# Designing a nanobody against a thioredoxin family protein

The target is a thioredoxin family protein from Candidatus Helarchaeota archaeon.

Target sequence: MVKEFMEAEFKELIEKEPLVLVDYSAVWCGPCKMQHEVLDELEKKLDNVKIITIDIDKNLRMAQELSIHAVPTLQFFKDGKLVVFKTDEGDIDRLVGLRSADILEDLINRLAQQETEESA

Starting nanobody, numbered sequentially along the chain: QVQLVESGGGLVQAGGSLRLSCAASGYTSSIDIMGWFRQAPGKEREGVAAMRLKSGSTLYADSVKGRFTISRDKGKNTVYLQMDSLKPEDTATYYCAALTDVGGLYYFRQWGQGTQVTVSS

In silico complex, binder last:
């Protein structure tokens, strides 16, 4: 079961884990409940990602700083850095709205195999 | 987009009552949840009460259960917070919030401007 984190715990986690998938969520959000089910299944299946949930109503300052106005919203952190996806329409740093397990598993596996741009 | 306007705040003595109103306007047909948050000076904003508009289901913070009641007008996009047995620790700016369902894929949250409630001892 995907664990809920607070802002302070999250900052320590992204420094320790090679790949983190963050689910920004709120109570009483129908699509969020569906997203949690997808993420729980992925957590059972995959061992190359740490998946967490952050409740934006319990972490309002963080949500405000990150401009999280919609839930569910997903972000990836690789080697402590926010992942930015390059698209034909520009760069995005988050996925807004419910995403399927197939899409997320593909993204997770691609990101887990990438080398970091860290200096030697 | 939805606009939210709070009213009904004021100064009241401990043990007293106030009734807050939140009027929603704009694209209101997709609002699924309306609720109240509050923020005291130096503290983070916290949830107080919420209502799912379609079912009428409610949720309250433990600190206000039995004292506060969220309700709505039939046929209007207005929710109320009846606050009874007020305590000095209820002093805060009270914010209305709305969660709009977007295509069954996500909720979008909007906030009101806030209304001040001050409870004197």
């Amino acid at each position: 079961m995907v664990k809920e984190f607070m802002e302070a715990e999250f900052k320590e986690l992204i420094e320790k884990e090679p790949l983190v998938l963050v689910d920004y969520s709120a109570v009483w959000c129908g699509p969020c409940k569906m997203q949690h089910e997808v993420l729980d299944e992925l957590e059972k299946k995959l061992d190359n990602v740490k998946i967490i949930t952050i409740d934006i109503d319990k972490n309002l300052r963080m949500a405000q700083e990150l401009s999280i106005h919609a839930v569910p919203t997903l972000q990836f952190f690789k080697d402590g850095k926010l992942v930015v996806f390059k698209t034909d329409e520009g760069d995005i740093d988050r996925l807004v709205g419910l995403r399927s397990a197939d899409i997320l598993e593909d993204l997770i596996n691609r990101l887990a195999q990438q080398e970091t741009e860290e200096s030697a | 987009q939805v606009q939210l306007v709070e009213s009904g705040g004021g100064l009241v003595q401990a043990g007293g009552s106030l009734r807050l109103s939140c009027a929603a306007s704009g694209y209101t047909s997709s609002i699924d949840i309306m609720g109240w948050f509050r923020q005291a000076p130096g503290k983070e904003r916290e949830g107080v009460a919420a209502m799912r508009l379609k079912s009428g289901s409610t949720l309250y913070a433990d600190s206000v259960k039995g004292r506060f009641t969220i309700s709505r007008d039939k046929g209007k996009n207005t929710v109320y917070l009846q606050m009874d047995s007020l305590k000095p620790e209820d002093t805060a700016t009270y914010y209305c919030a709305a969660l709009t369902d977007v295509g069954g894929l996500y909720y979008f949250r909007q906030w009101g401007q806030g209304t001040q409630v001050t409870v004197s001892s």

All structures and binding outcomes here are computer predictions, not measurements.

## The CDR2 and CDR3 contacts

What does L105M, in the binder's CDR3, do to predicted binding?

Result: Predicted binding is essentially unaltered. The binder's Leu105 makes a backbone-to-backbone hydrogen bond with the target's Leu98. Methionine keeps that bond and also rests against Leu98, but the extra contact brings no clear benefit. The starting design remains the parent, the best design so far and the base for the next candidate.

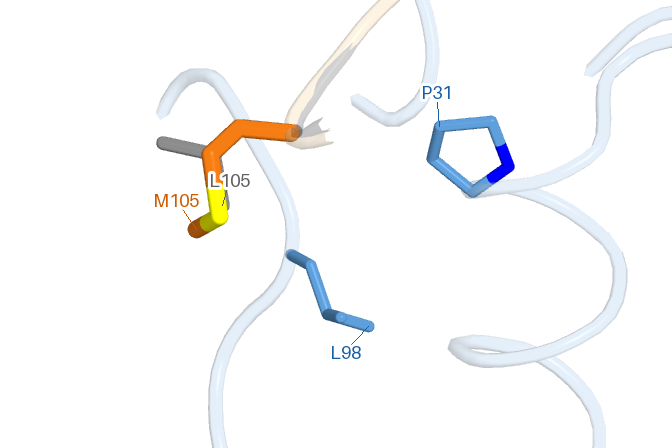
L105M near the target's Pro31 and Leu98, with the old side chain in gray, the new one in orange and target residues in blue. Only one of the repeated predictions is pictured each time, with dashes for its possible hydrogen bonds; the text counts only contacts that most of the models share.

Is A50V + R52Q, in CDR2, likely to gain or lose affinity?

Result: It is predicted to lose a great deal. In the parent, Ala50 grazes the target's Trp28, while Arg52 lies against it and hydrogen-bonds to its backbone. The candidate has no reliable placement on the target. Glutamine may be too short to replace arginine, or valine may crowd the tryptophan. Neither edit is kept.

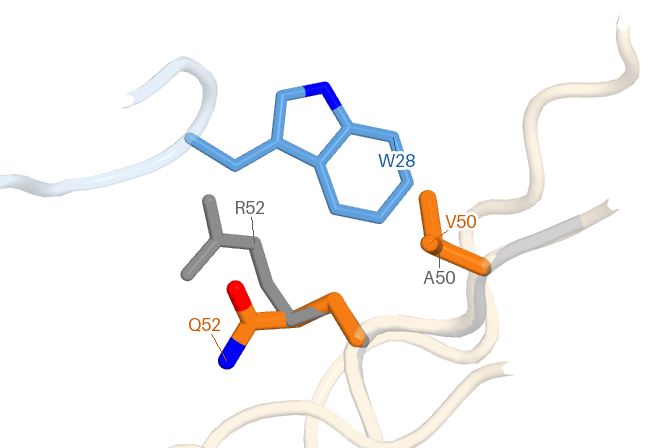
R52Q and A50V beside the target's Trp28, with the candidate laid onto the parent's pose.

Which way does predicted affinity move with M51L + R109F?

Result: Downward. Met51 in CDR2 only brushes the target's Trp28, whereas Arg109 in CDR3 forms a salt bridge with the target's Asp57 and a backbone hydrogen bond with its His69. Phenylalanine cannot pair with an acid, which makes it the likelier cause, but the edits come together and the modelled complex is uncertain. The parent stays.

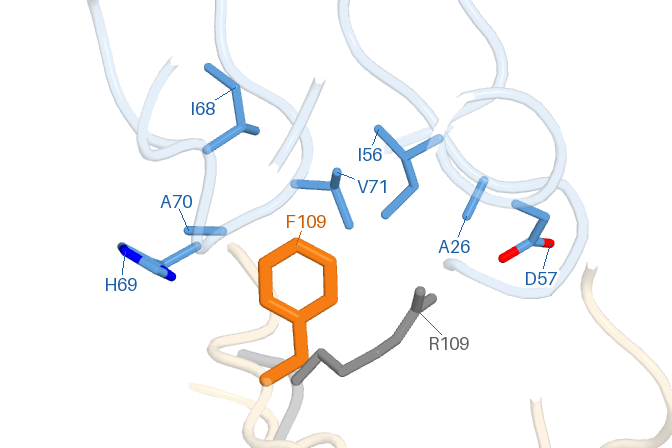
R109F among target residues including Asp57, His69 and Ala70.

## CDR3 along the target's Pro31, Val71 and Leu98

Does D32A + Y106S hold the target more firmly than the parent in the prediction?

Result: Yes, far more firmly. Position 32 in CDR1 has no stable target contact with either side chain. In CDR3, Tyr106 presses against the target's Ala70, Val96 and Gly97, while serine only skims Pro31, Val71, Pro72 and Gly97. A small residue may let the loop settle more comfortably, though removing the charge at 32 could also contribute. This candidate becomes the parent.

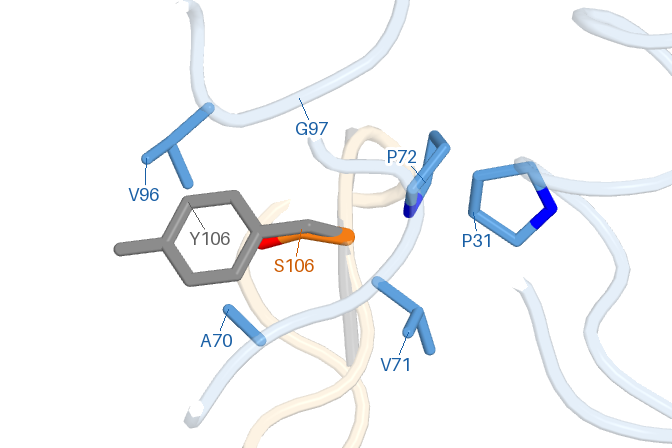
Y106S with the target's Pro31, Ala70, Val71, Pro72, Val96 and Gly97.

How does L105F + Y107K affect predicted binding?

Result: Predicted binding is sharply reduced. The parent's Leu105 bonds to the target's Leu98 through its backbone. Its Tyr107 lies against the target's Cys29 and Pro31 and hydrogen-bonds to the backbones of Gly30 and Val71. No dependable pose emerges for the candidate. A charged lysine seems ill suited to the ring's largely nonpolar seat, although the bulkier Phe105 may share the blame. Both edits are dropped.

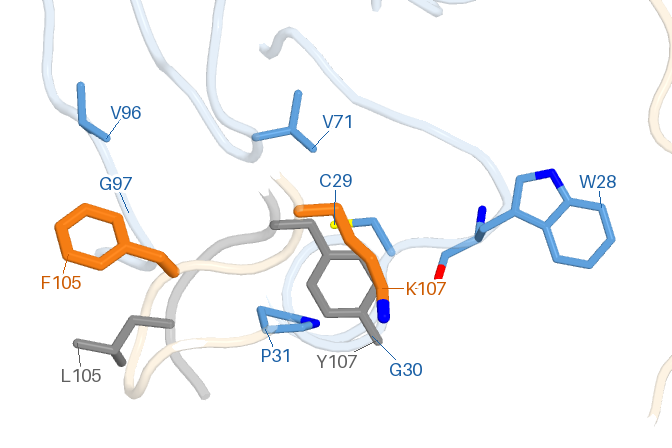
Y107K and L105F near target residues including Cys29, Gly30, Pro31 and Val71.

Should we expect L105Q to gain or lose affinity?

Result: It is expected to gain. Glutamine makes the same backbone hydrogen bond to the target's Leu98 as leucine does, so the contacts do not explain the improvement. Perhaps a polar side chain is more comfortable at a partly exposed position. Gln105 is carried into the new parent.

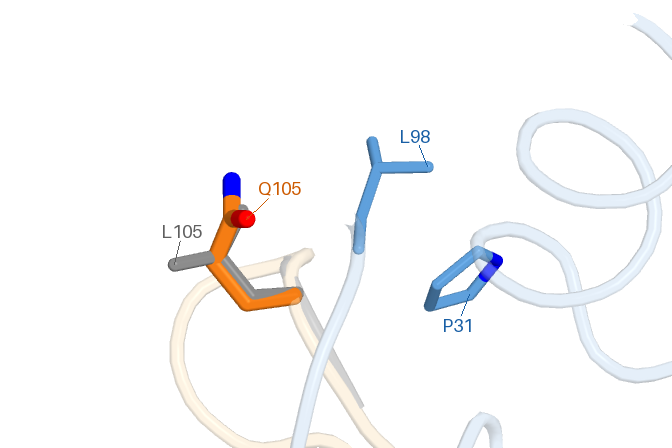
L105Q beside the target's Pro31 and Leu98.

In which direction does Y107T + F108R shift predicted affinity?

Result: Steeply downward. Thr107 keeps the backbone bond to the target's Val71 but loses tyrosine's contacts with Cys29, Gly30 and Pro31. Arg108 leans on the target's His69, as phenylalanine does.

The whole binder shifts. Its framework Phe37 leaves the target's Leu60 for Val27 and Trp28, its Glu44 trades Arg61 for Lys58, and its Ile33 comes off Trp28. The two CDR3 rings may help set the docking angle, and the parent keeps both.

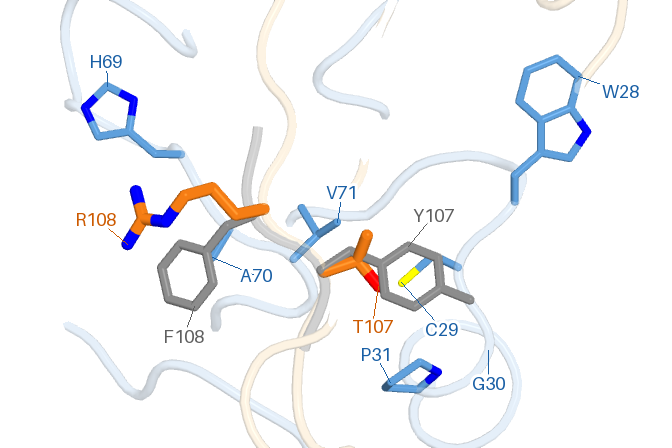
Y107T and F108R with target residues including Cys29, Pro31, His69 and Val71.

Is Y107F + F108S predicted to grip the target more firmly than the parent?

Result: No, much less firmly. Phe107 retains the target's Pro31 and the Val71 backbone bond, but loses Cys29 and the hydrogen bond to Gly30. Ser108 replaces ring packing on the target's His69 with a hydrogen bond to its backbone.

Again the pose moves. The binder gains contacts with the target's Trp28 and Cys29, but gives up Phe37's contact with Leu60 and Glu44's salt bridge with Arg61. Either the missing hydroxyl at 107 or the missing ring at 108 could be responsible. The parent is unchanged.

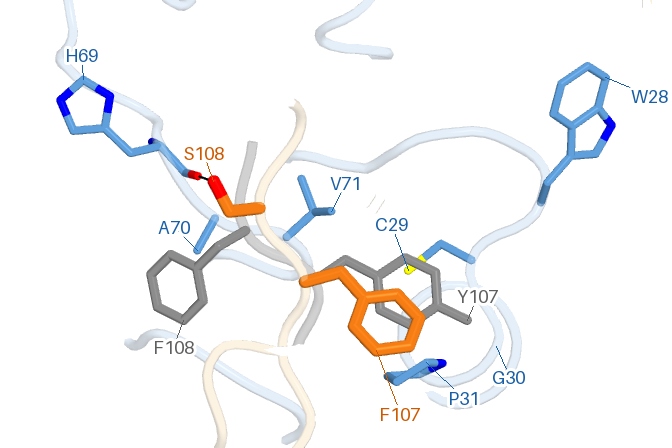
Y107F and F108S with target residues including Gly30, Pro31, His69 and Val71.

## CDR3 around the target's His69, Ala70 and Val96

What is the predicted effect of K54R + F108W on binding?

Result: Predicted binding is enhanced. Neither lysine nor arginine at CDR2 position 54 touches the target consistently. Phe108 rests on the target's His69, and the larger tryptophan ring extends that contact to Ala70 and Val96. Wider coverage of this patch is the plausible explanation, though F108W is not tested alone. Both edits join the parent.

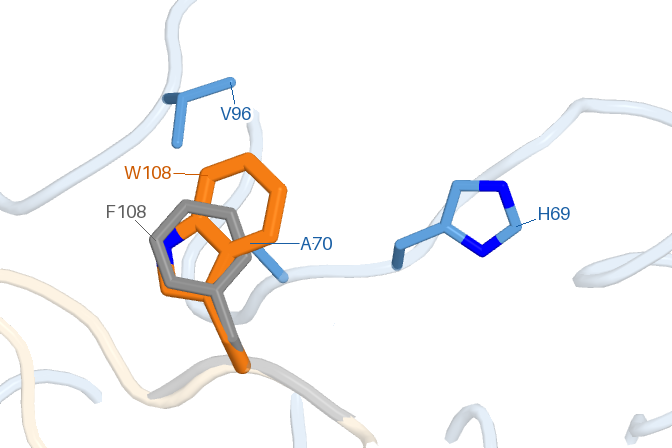
F108W against the target's His69, Ala70 and Val96.

Is affinity likely to rise or fall with Q105M + W108N?

Result: It is predicted to fall a long way. Met105 keeps the backbone bond and adds packing on the target's Leu98. Asn108, however, only grazes the target's His69 and Ala70 and no longer reaches Val96. The binder's Ser57 also loses contact with the target's Trp28.

Methionine at 105 is about equal to leucine in the first candidate, and glutamine beats leucine, so this edit may cost something. Losing the large ring probably costs more. The parent stands.

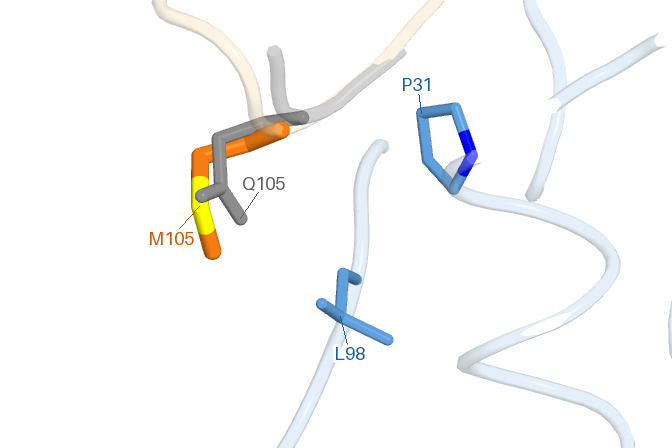
Q105M beside the target's Pro31 and Leu98.

Where does Y107R take predicted affinity?

Result: Far downward. In this parent, Tyr107 sits against the target's Cys29 and Pro31 and shares a backbone bond with Val71. With arginine, the binder finds no convincing pose. This single edit shows that position 107 matters in its own right, probably because a flexible, charged side chain cannot reproduce the ring's fit. Tyrosine stays.

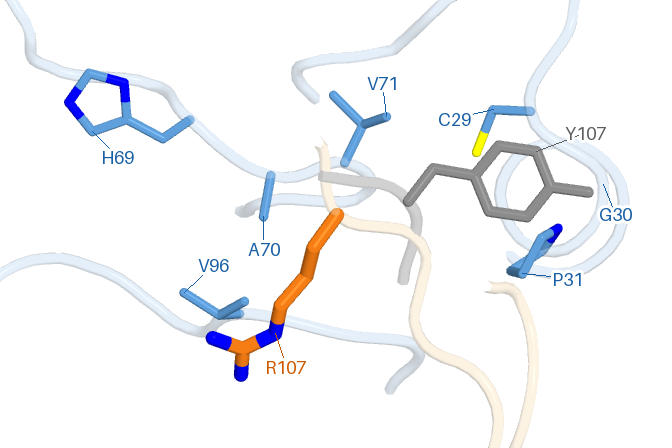
Y107R among target residues including Cys29, Pro31 and Val71.

Would Q105N + S106W bind more tightly than the parent in the prediction?

Result: No, far less tightly. Asn105 keeps the backbone bond to the target's Leu98, adds another hydrogen bond to that backbone, and nestles against Gly97 and Leu98. Trp106 covers the target's Ala70, Val96 and Gly97, which serine at most skims.

Despite these local gains, the binder's Trp108 loses the target's Val96, its Phe37 loses Leu60 and its Glu44 loses Arg61. A bulky residue at 106 may compete with Trp108 and unseat the binder. That fits the earlier gain when Tyr106 is replaced, though neither change at 106 is isolated. The edits are discarded.

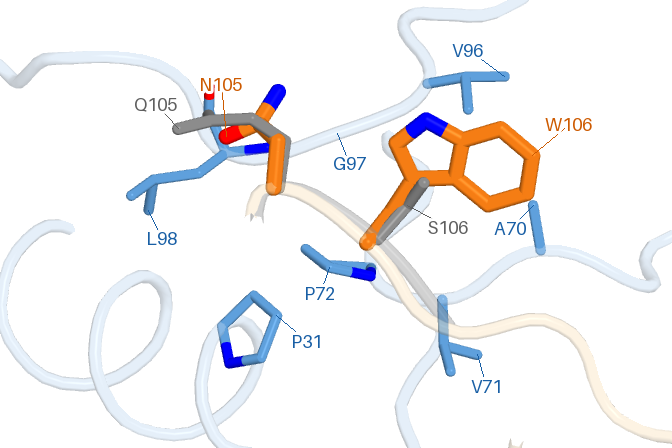
Q105N and S106W with target residues including Ala70, Val96, Gly97 and Leu98.

## Around the target's Trp28 and Asp57

What does L99N, near the base of CDR3, mean for predicted binding?

Result: Predicted binding is greatly reduced. The binder's Leu99 makes only glancing contact with the target's Ala26, yet the asparagine version cannot be placed with confidence. So light a contact does not explain the loss. Leucine may support the loop's shape in a way a small polar residue cannot, and it stays in the parent.

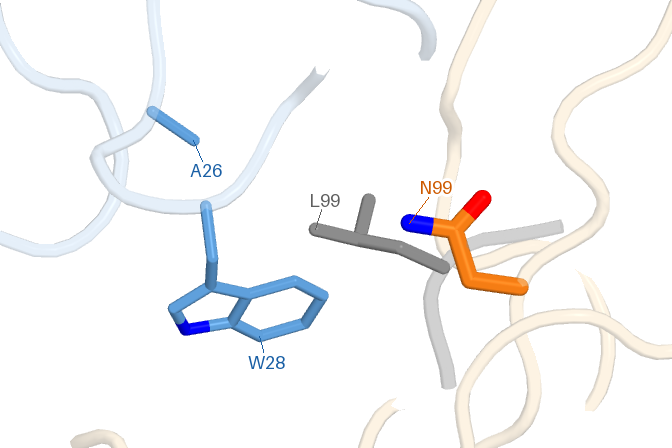
L99N near the target's Ala26 and Trp28.

Does R52F + Y107L stand to gain or lose affinity?

Result: It is predicted to lose heavily. The parent's Arg52 lies against the target's Trp28, close to the similarly charged Lys33, and its Tyr107 covers the target's Cys29 and Pro31. Phenylalanine removes the possible repulsion and leucine is nonpolar, yet no trustworthy pose results. Shape may matter more than hydrophobicity at one or both sites. Neither edit is adopted.

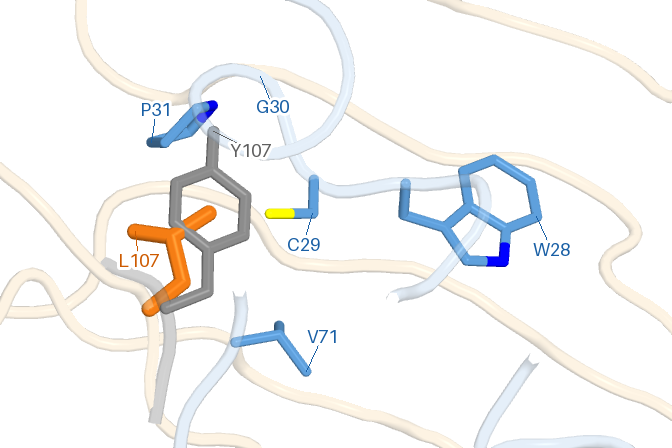
Y107L with the target's Trp28, Cys29, Gly30, Pro31 and Val71.

Which way does R109Q send predicted affinity?

Result: Sharply downward. The binder's Arg109 pairs with the target's Asp57 and bonds to the backbone of His69. Glutamine can form hydrogen bonds but is shorter and uncharged, and the candidate has no well-defined pose. Together with the earlier candidate carrying R109F, this suggests that the salt bridge is an anchor. Arg109 is retained.

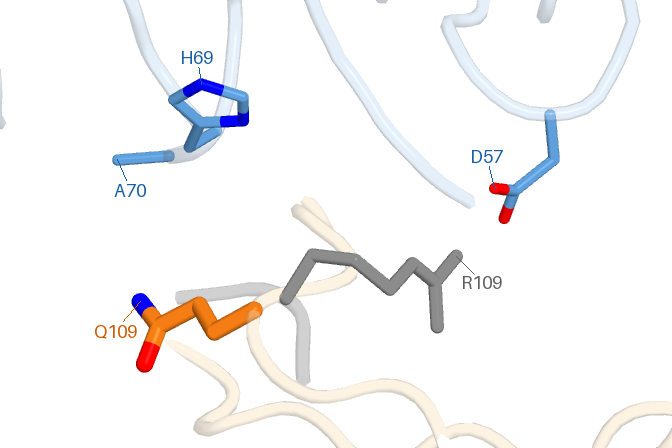
R109Q near the target's Asp57, His69 and Ala70, with the candidate laid onto the parent's pose.

## The whole interface

The best design overall carries D32A + K54R + L105Q + Y106S + F108W. It is predicted to bind far better than the starting nanobody, with a confidently modelled interface.

Final sequence: QVQLVESGGGLVQAGGSLRLSCAASGYTSSIAIMGWFRQAPGKEREGVAAMRLRSGSTLYADSVKGRFTISRDKGKNTVYLQMDSLKPEDTATYYCAALTDVGGQSYWRQWGQGTQVTVSS

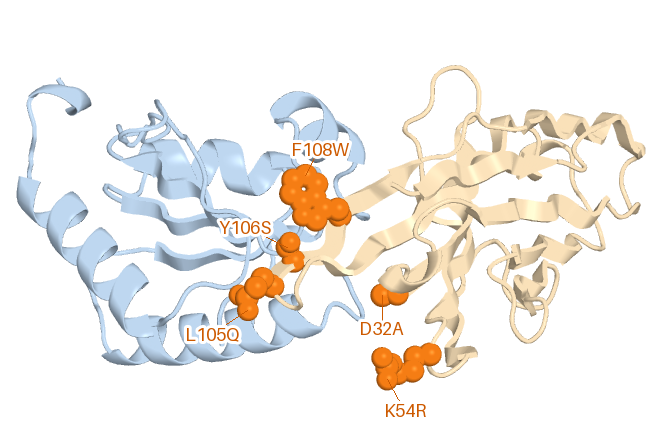
The final complex, with the target in pale blue, the binder in pale orange and side chains that differ from the start as orange spheres.

The predictions favor a CDR3 whose backbone bonds to the target at Leu98, Val71 and His69, through binder positions 105, 107 and 109. They favor tyrosine at 107 against the target's Cys29 and Pro31, and arginine at 109 for its Asp57. Leucine at 99 and glutamine at 105 are also preferred, for reasons the contacts do not reveal. Paired edits point, less certainly, to a small residue at 106 and a large aromatic at 108 covering the target's His69, Ala70 and Val96.

Around that core, the binder's Ile33, Arg52, Ser57 and Leu59 surround the target's Trp28. Framework residues Phe37, Arg45 and Trp111 meet the target's Leu60, and Glu44 meets its Arg61.

The predictions argue against a positive charge at 107, a neutral residue at 109 and asparagine at 99. Bulk at 106, loss of the ring at 108 and replacement of Arg52 also look risky. Extra local contacts are no guarantee of better predicted binding, especially when they come at the expense of the framework's hold on the target's Leu60 and Arg61.